The target is a bacterial phosphoheptose isomerase.

Target sequence: MNYQIIKNWEKKIIYVDIDETICNTPSCRNYERAVPNMSNIDKINKLSVNNEIVYWTARGTGSGINWEKVTIEQFENWGVKCQSLKFNKPVYDIFIDDKNVESKLFFNDN

Starting nanobody (numbered sequentially along the chain): QVQLVESGGGLVQVGGSLRLSCVVSGSTSSFKLMGWYRQAPGKRREMVADIFANGITYYAGSVKGRFTISRDNAKKTSYLQMNNVKPEDTGVYYCRLGVLYPYWGQGTQVTVSS

Predicted complex (target, then binder):
Amino acid sequence: MNYQIIKNWEKKIIYVDIDETICNTPSCRNYERAVPNMSNIDKINKLSVNNEIVYWTARGTGSGINWEKVTIEQFENWGVKCQSLKFNKPVYDIFIDDKNVESKLFFNDN
Amino acid sequence: QVQLVESGGGLVQVGGSLRLSCVVSGSTSSFKLMGWYRQAPGKRREMVADIFANGITYYAGSVKGRFTISRDNAKKTSYLQMNNVKPEDTGVYYCRLGVLYPYWGQGTQVTVSS
């Protein structure tokens, strides 16, 4: 996948993480204190014009706490566009996949 | 309960201008996204413009440079200024409120005539 051609993506289904991707979240899963990364949000929002953006989060997967209301309010306040928001992402340490883009490299190159 | 009422639709000549309004009533957060979508006959509803409470805007490529979205948070109203309209702008324009599980208005017809 060529990170430098992000603006040429059209008609893709793009899954995007939330924490440590479009925001920085303090330790201990304190999602209410997450600080938005406005540059990253803008880049994904621009993609959402011609692509389907699905935010998929592990928020609450381990604890069972429902973070949907907090997350939706944050999206409204931060100015996040999306077609859907999905929960129940598995908790993992490493993800090896042919359709994966490391977020810091992605946002630094675009 | 939340209600969205569009107004300002009608007939407009090619190259002309039209301003749509959407008034939000009912109990809702003043920080919600406001937006406009449209649907031409036989086509799917498509995004036209979005404006967030912080003032950031996004436009469909087909309307960028011609349409301007704005909002008045005190009046709970969004506006779509349509300039230099084209025949392909004909359709029903729907007001949208919220990022997820959005509220929709009933729509207002815009017809661009030559």

All structures and binding effects here are computed from modelled interfaces, not measured.

## Step 1: D50E + L100F

In the binder's CDR2, D50 forms a salt bridge with target K81, while L100 in CDR3 packs against target I72, C82, S84 and L85. The model suggests that D50E + L100F leaves affinity lower than before, so the starting design stays. No reliable pose emerges. Both substitutions keep the chemistry but add size, which may spoil a close fit, though either could be responsible.

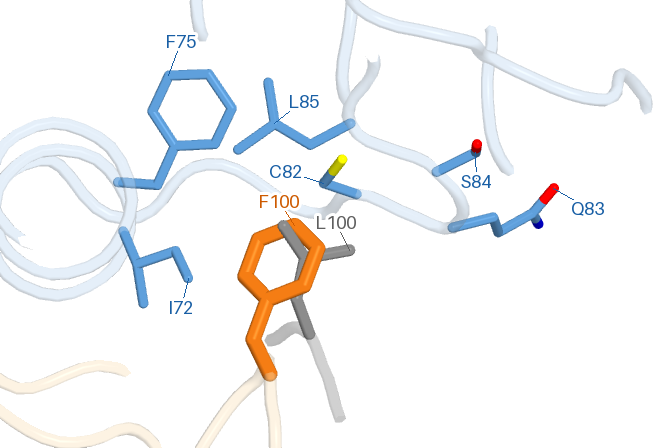
L100F beside target I72, C82, S84 and L85, with the old side chain gray, the new one orange and target residues blue. Here and below, any dashes link polar atoms that lie close in one sampled model; the description keeps to bonds found in a majority of the models.

## Step 2: I56V + V99N

I56 in CDR2 only grazes target M38. V99 in CDR3 rests against target E76 and hydrogen-bonds to it through its own backbone. Applied to the starting design, I56V + V99N is predicted to favor binding, and both are carried forward. V56 has no consistent partner, whereas N99 packs against target C82 and hydrogen-bonds to the backbone of V80 and C82. An amide suits a loop's exposed peptide groups, but its contribution is not isolated here.

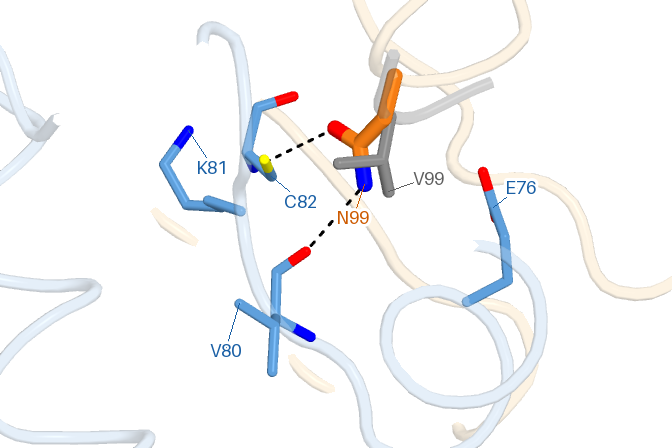
V99N with target E76, V80, K81 and C82.

## Step 3: N99K

N99K replaces the amide that has just engaged the backbone of target V80 and C82. The prediction flags a large affinity loss, and N99 stays. The complex cannot be modelled with confidence. Lysine is probably too long to reproduce those bonds, and it would bring positive charge near target K81.

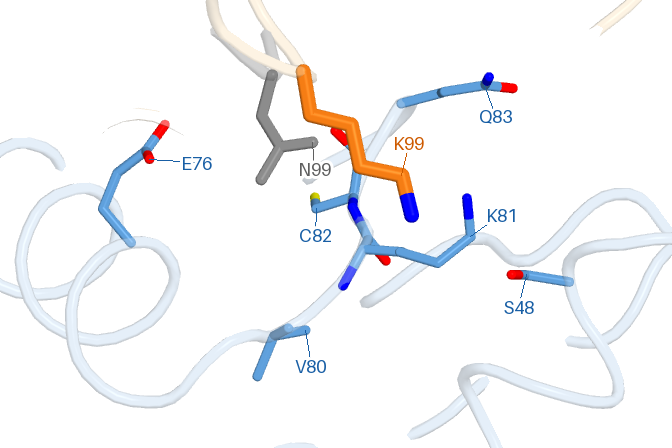
N99K laid onto the earlier pose, with target E76 and V80 to Q83.

## Step 4: F52L

F52 in CDR2 lies against G79 and K81 of the same target loop. With F52L, predicted affinity rises sharply, giving a new best design so far. L52 touches only G79. Elsewhere, binder F31 picks up target N77 and binder L100 loses target I72. These contacts hardly explain so large a gain, though a smaller side chain may let the loop settle more comfortably.

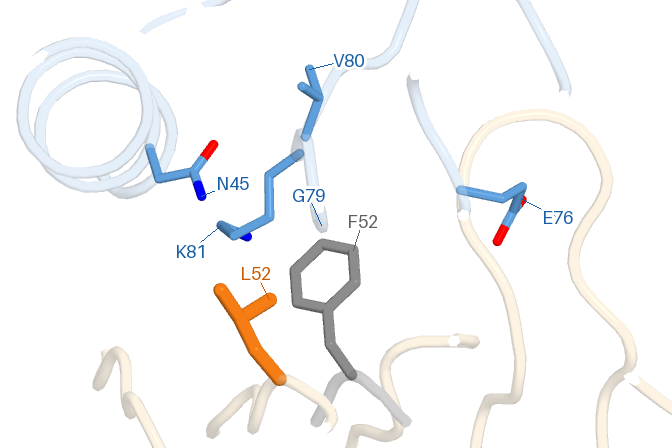
F52L near target G79, V80 and K81.

## Step 5: Y58H

Y58 in CDR2 hydrogen-bonds to D42 and N45 on a target helix and packs against N45, K46 and K81. The model suggests that Y58H leaves affinity far below that of the best design so far, so tyrosine stays. No dependable pose is found. Histidine can also hydrogen-bond, but presumably lacks the reach and ring surface to serve all these partners.

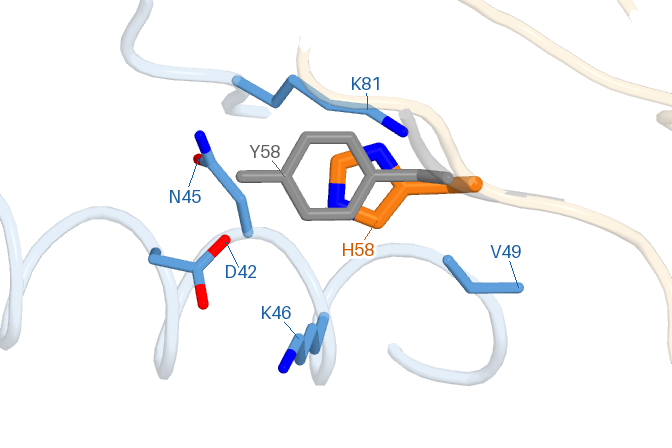
Y58H with target D42, N45, K46 and K81.

## Step 6: G98L

G98L adds a side chain in CDR3 where glycine just brushes target E76. Applied to the best design so far, it strongly disfavors binding in the model and is dropped. There is no credible pose to inspect. Leucine may not fit here, or CDR3 may need a backbone conformation that comes easily only to glycine.

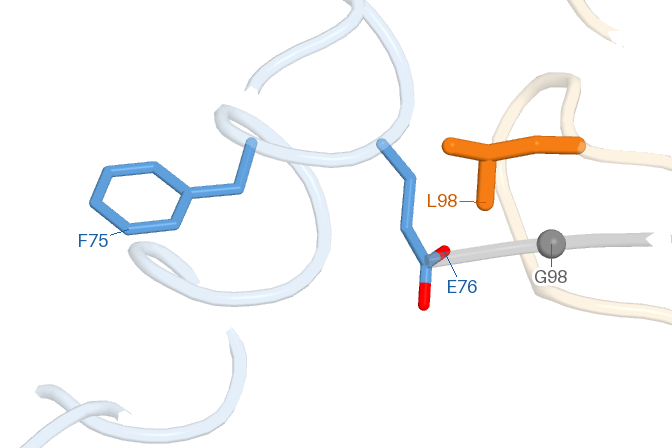
G98L near target F75 and E76.

## Step 7: V56R + N99W

V56 in CDR2 sits at the fringe of target D42. N99 bonds to target E76 through its backbone and also to the backbone of target V80. V56R + N99W is flagged for a predicted affinity loss, and neither is kept.

R56 makes a salt bridge with D42 but also approaches the like-charged target K46, which may cancel the benefit. W99 trades hydrogen bonds for packing against target K81 and C82, and binder Y101 gains a hydrogen bond to target E68. Either substitution could account for the loss.

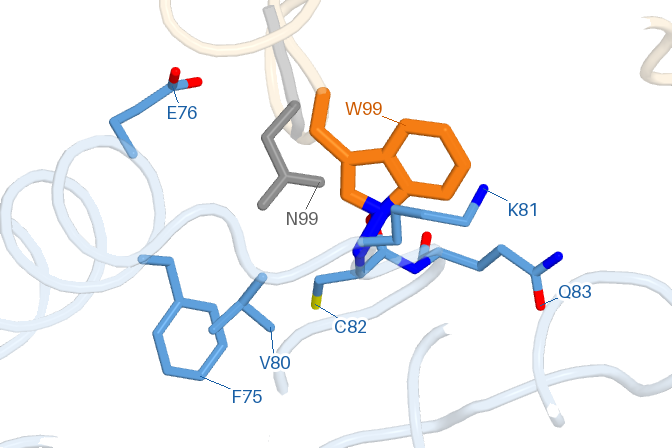
N99W with target E76, V80, K81 and C82.

## Step 8: K32N

K32 in CDR1 forms a salt bridge with target E76. When the binder takes K32N, its computed affinity rises, and this becomes the best design so far. N32 hydrogen-bonds to the backbone of target E76 and N77, while binder S30 comes against E76 and F31 leaves N77. These residues lie near the end of a target helix, where free carbonyls may reward a short amide more than an exposed salt bridge rewards a flexible lysine.

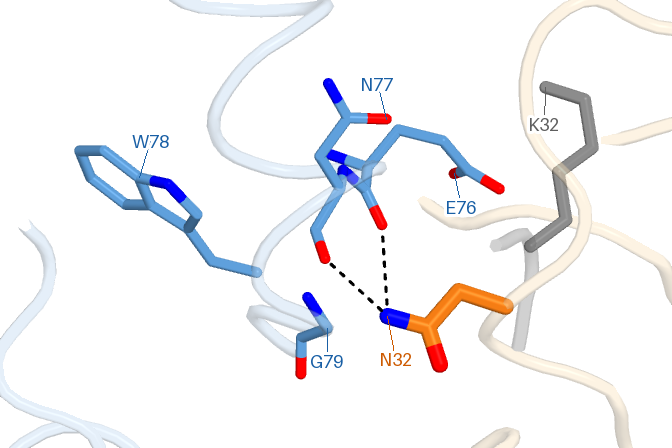
K32N with target E76, N77, W78 and G79.

## Step 9: N99W

N99W now comes alone, replacing an asparagine that bonds to the backbone of target V80 and C82 and leans on K81. The model suggests that affinity ends up lower than before, so N99 remains. Tryptophan covers target K81, C82 and Q83 without those bonds, and neighboring L100 shifts from target S84 toward I72. As valine and lysine also suggest, this site seems to prefer a compact polar group.

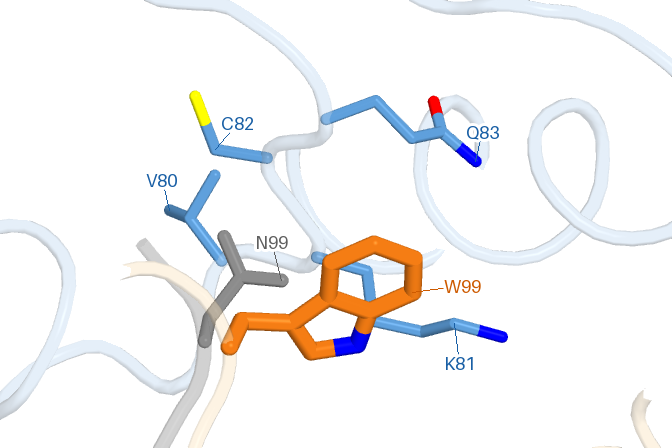
N99W with target V80, K81, C82 and Q83.

## Step 10: D50I + L52H

Both CDR2 positions face the target loop, D50 pairing with K81 and L52 resting on G79. D50I + L52H is predicted to disfavor binding heavily and is set aside. The model finds no convincing pose. Losing the charge partner of K81 is a plausible cause, but the more polar histidine could contribute too.

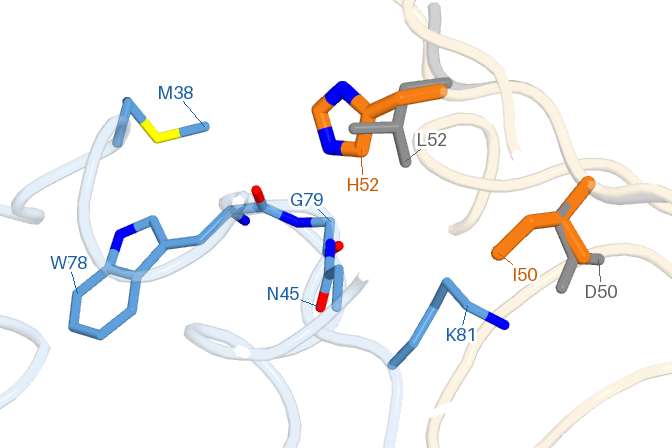
D50I + L52H laid onto the earlier pose, near target N45, G79 and K81.

## Step 11: D50Y

D50Y changes only the aspartate paired with target K81. The prediction flags a severe affinity loss, so D50 stays. Again the pose is unreliable. Tyrosine removes the negative charge and adds bulk, and either could upset the fit around the lysine.

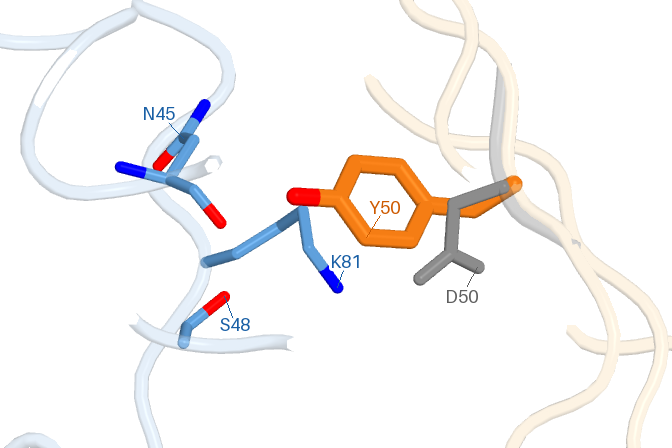
D50Y laid onto the earlier pose, with target N45, S48 and K81.

## Step 12: Y58I

Y58I puts an aliphatic side chain where tyrosine bonds to target D42 and N45 and lies against K46 and K81. Predicted affinity falls steeply, and the substitution is discarded. No trustworthy pose results. With histidine also faring badly, the site probably needs tyrosine's combination of a broad ring and a far-reaching hydroxyl.

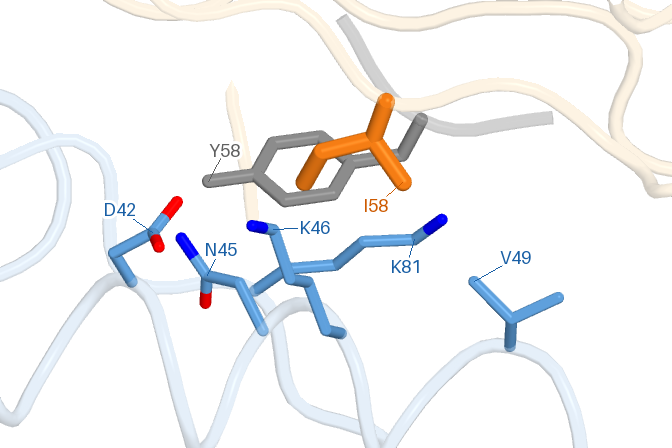
Y58I with target D42, N45, K46 and K81.

## Step 13: L33A

L33 in CDR1 packs against target K81. The model suggests that L33A leaves affinity much lower, so leucine is retained. A33 merely skims target E76. Binder S30 loses its packing on E76, N32 its bond to the E76 backbone, and N99 its bond to the C82 backbone, although N99 now touches V80. Leucine therefore appears to brace both CDR1 and CDR3 as well as covering the lysine.

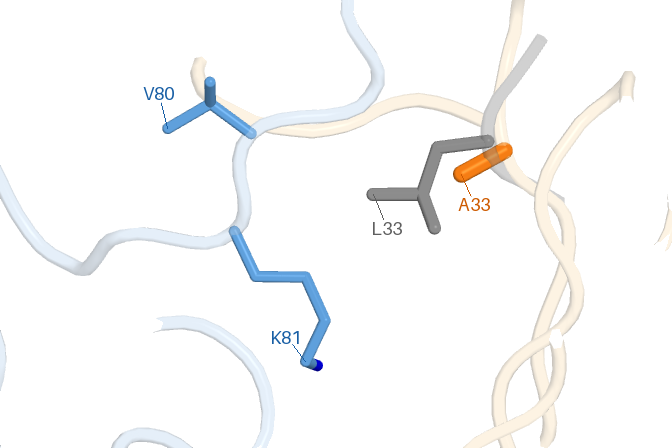
L33A beside target V80 and K81.

## Step 14: S30G + Y101L

S30 in CDR1 touches target E76, and Y101 in CDR3 packs against target I72. Applied to the best design so far, S30G + Y101L favors binding in the model, and both are carried forward.

G30 makes a backbone-to-backbone hydrogen bond with target N77. L101 keeps the I72 contact and bonds to E76 through its backbone. Binder F31 now meets E76, while N32 switches to its own backbone to bond with E76 and packs against target W78. N99 loses its bond to target V80. The smaller residues may let both loops sit closer to the helix, but their effects cannot be separated.

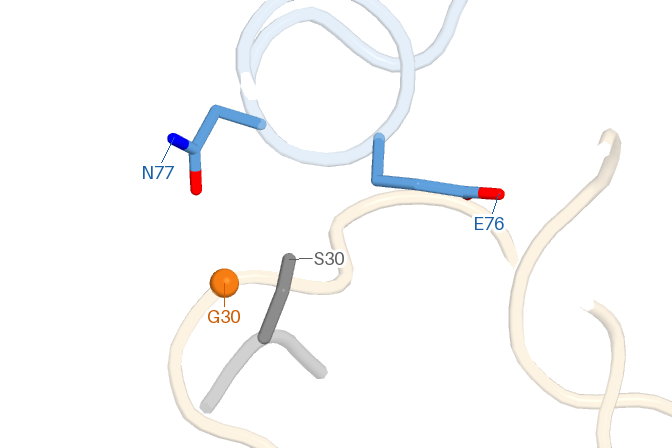
S30G with target E76 and N77.

## Step 15: Y59F

Y59F removes a hydroxyl from a CDR2 residue that scarcely reaches target V49. The prediction flags essentially no change in affinity, so Y59 stays. F59 is just as peripheral, which suggests that the hydroxyl does little for the interface.

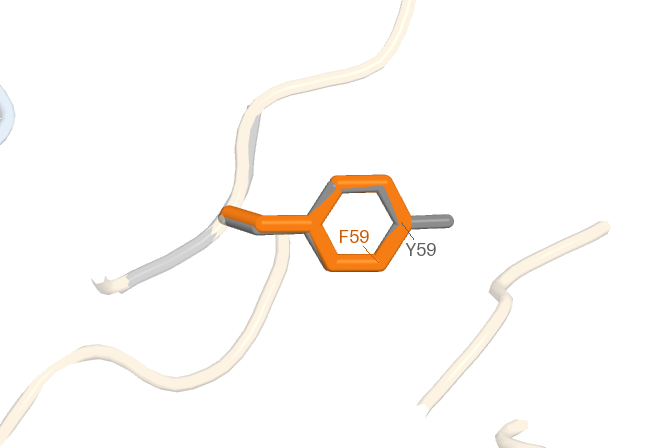
Y59F, with no target residue close enough to be drawn.

## Step 16: F31I + L101Y

F31 in CDR1 packs against target E76, while L101 in CDR3 touches target I72 and bonds to E76 through its backbone. With F31I + L101Y, predicted affinity holds about steady, and the best design so far is unchanged. I31 only grazes E76, and Y101 keeps I72 without the backbone bond. Binder D50 and L100 also lose packing against target K81 and F75, respectively. The thinner contacts do not explain the even result, but these positions seem fairly tolerant.

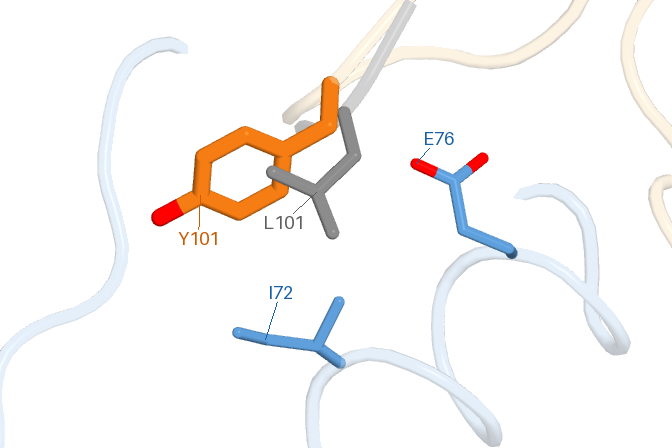
L101Y with target I72 and E76.

## Step 17: D50G

D50G removes the side chain that both packs against target K81 and forms a salt bridge with it. The model suggests that affinity drops far below its previous level, and D50 is kept. No pose is well supported. Since glycine adds no bulk, crowding cannot explain every loss at this position, and the aspartate's pairing with K81 probably matters in itself.

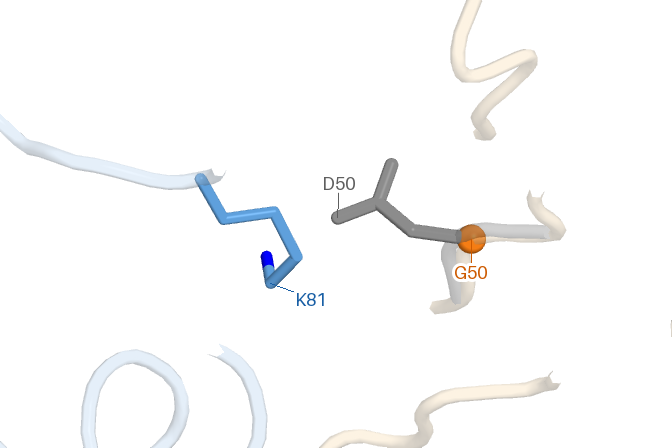
D50G laid onto the earlier pose, with target K81.

## The final design

The best design overall comes from step 14 and carries S30G + K32N + F52L + I56V + V99N + Y101L. Its interface is confidently modelled, and it is predicted to bind far better than the starting nanobody.

Final sequence: QVQLVESGGGLVQVGGSLRLSCVVSGSTSGFNLMGWYRQAPGKRREMVADILANGVTYYAGSVKGRFTISRDNAKKTSYLQMNNVKPEDTGVYYCRLGNLLPYWGQGTQVTVSS

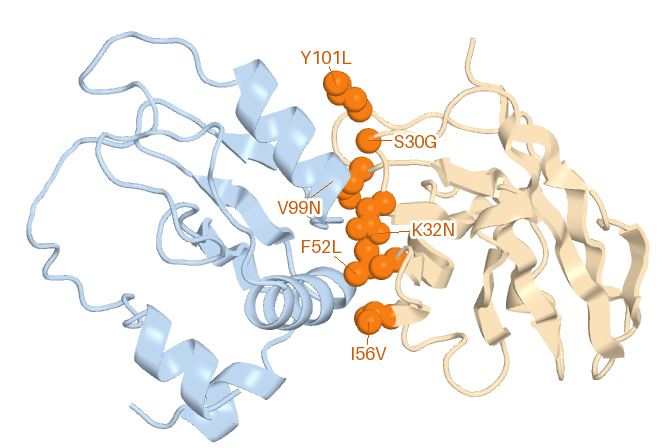
The whole final complex, target pale blue and binder pale orange, with side chains that differ from the start as orange spheres.

## What this target wants

The predictions favor a binder built around target K81, with aspartate at binder position 50 to meet its charge and L33 and Y58 packed alongside. Tyrosine at 58 also reaches target D42 and N45.

Along the target's helix end and loop, from E76 to C82, they favor short amides at binder positions 32 and 99 that bond to the backbone, and leucine over phenylalanine at 52. Binder L100 covers target F75, C82, S84 and L85, while a hydrophobic residue at 101 meets I72. Glycine at 30 belongs to a favored pair with L101, and positions 31 and 59 appear more forgiving.

The changes to avoid, on these predictions, are replacing D50 or Y58, trimming L33 to alanine, adding bulk at G98, and putting a long or bulky side chain at 99.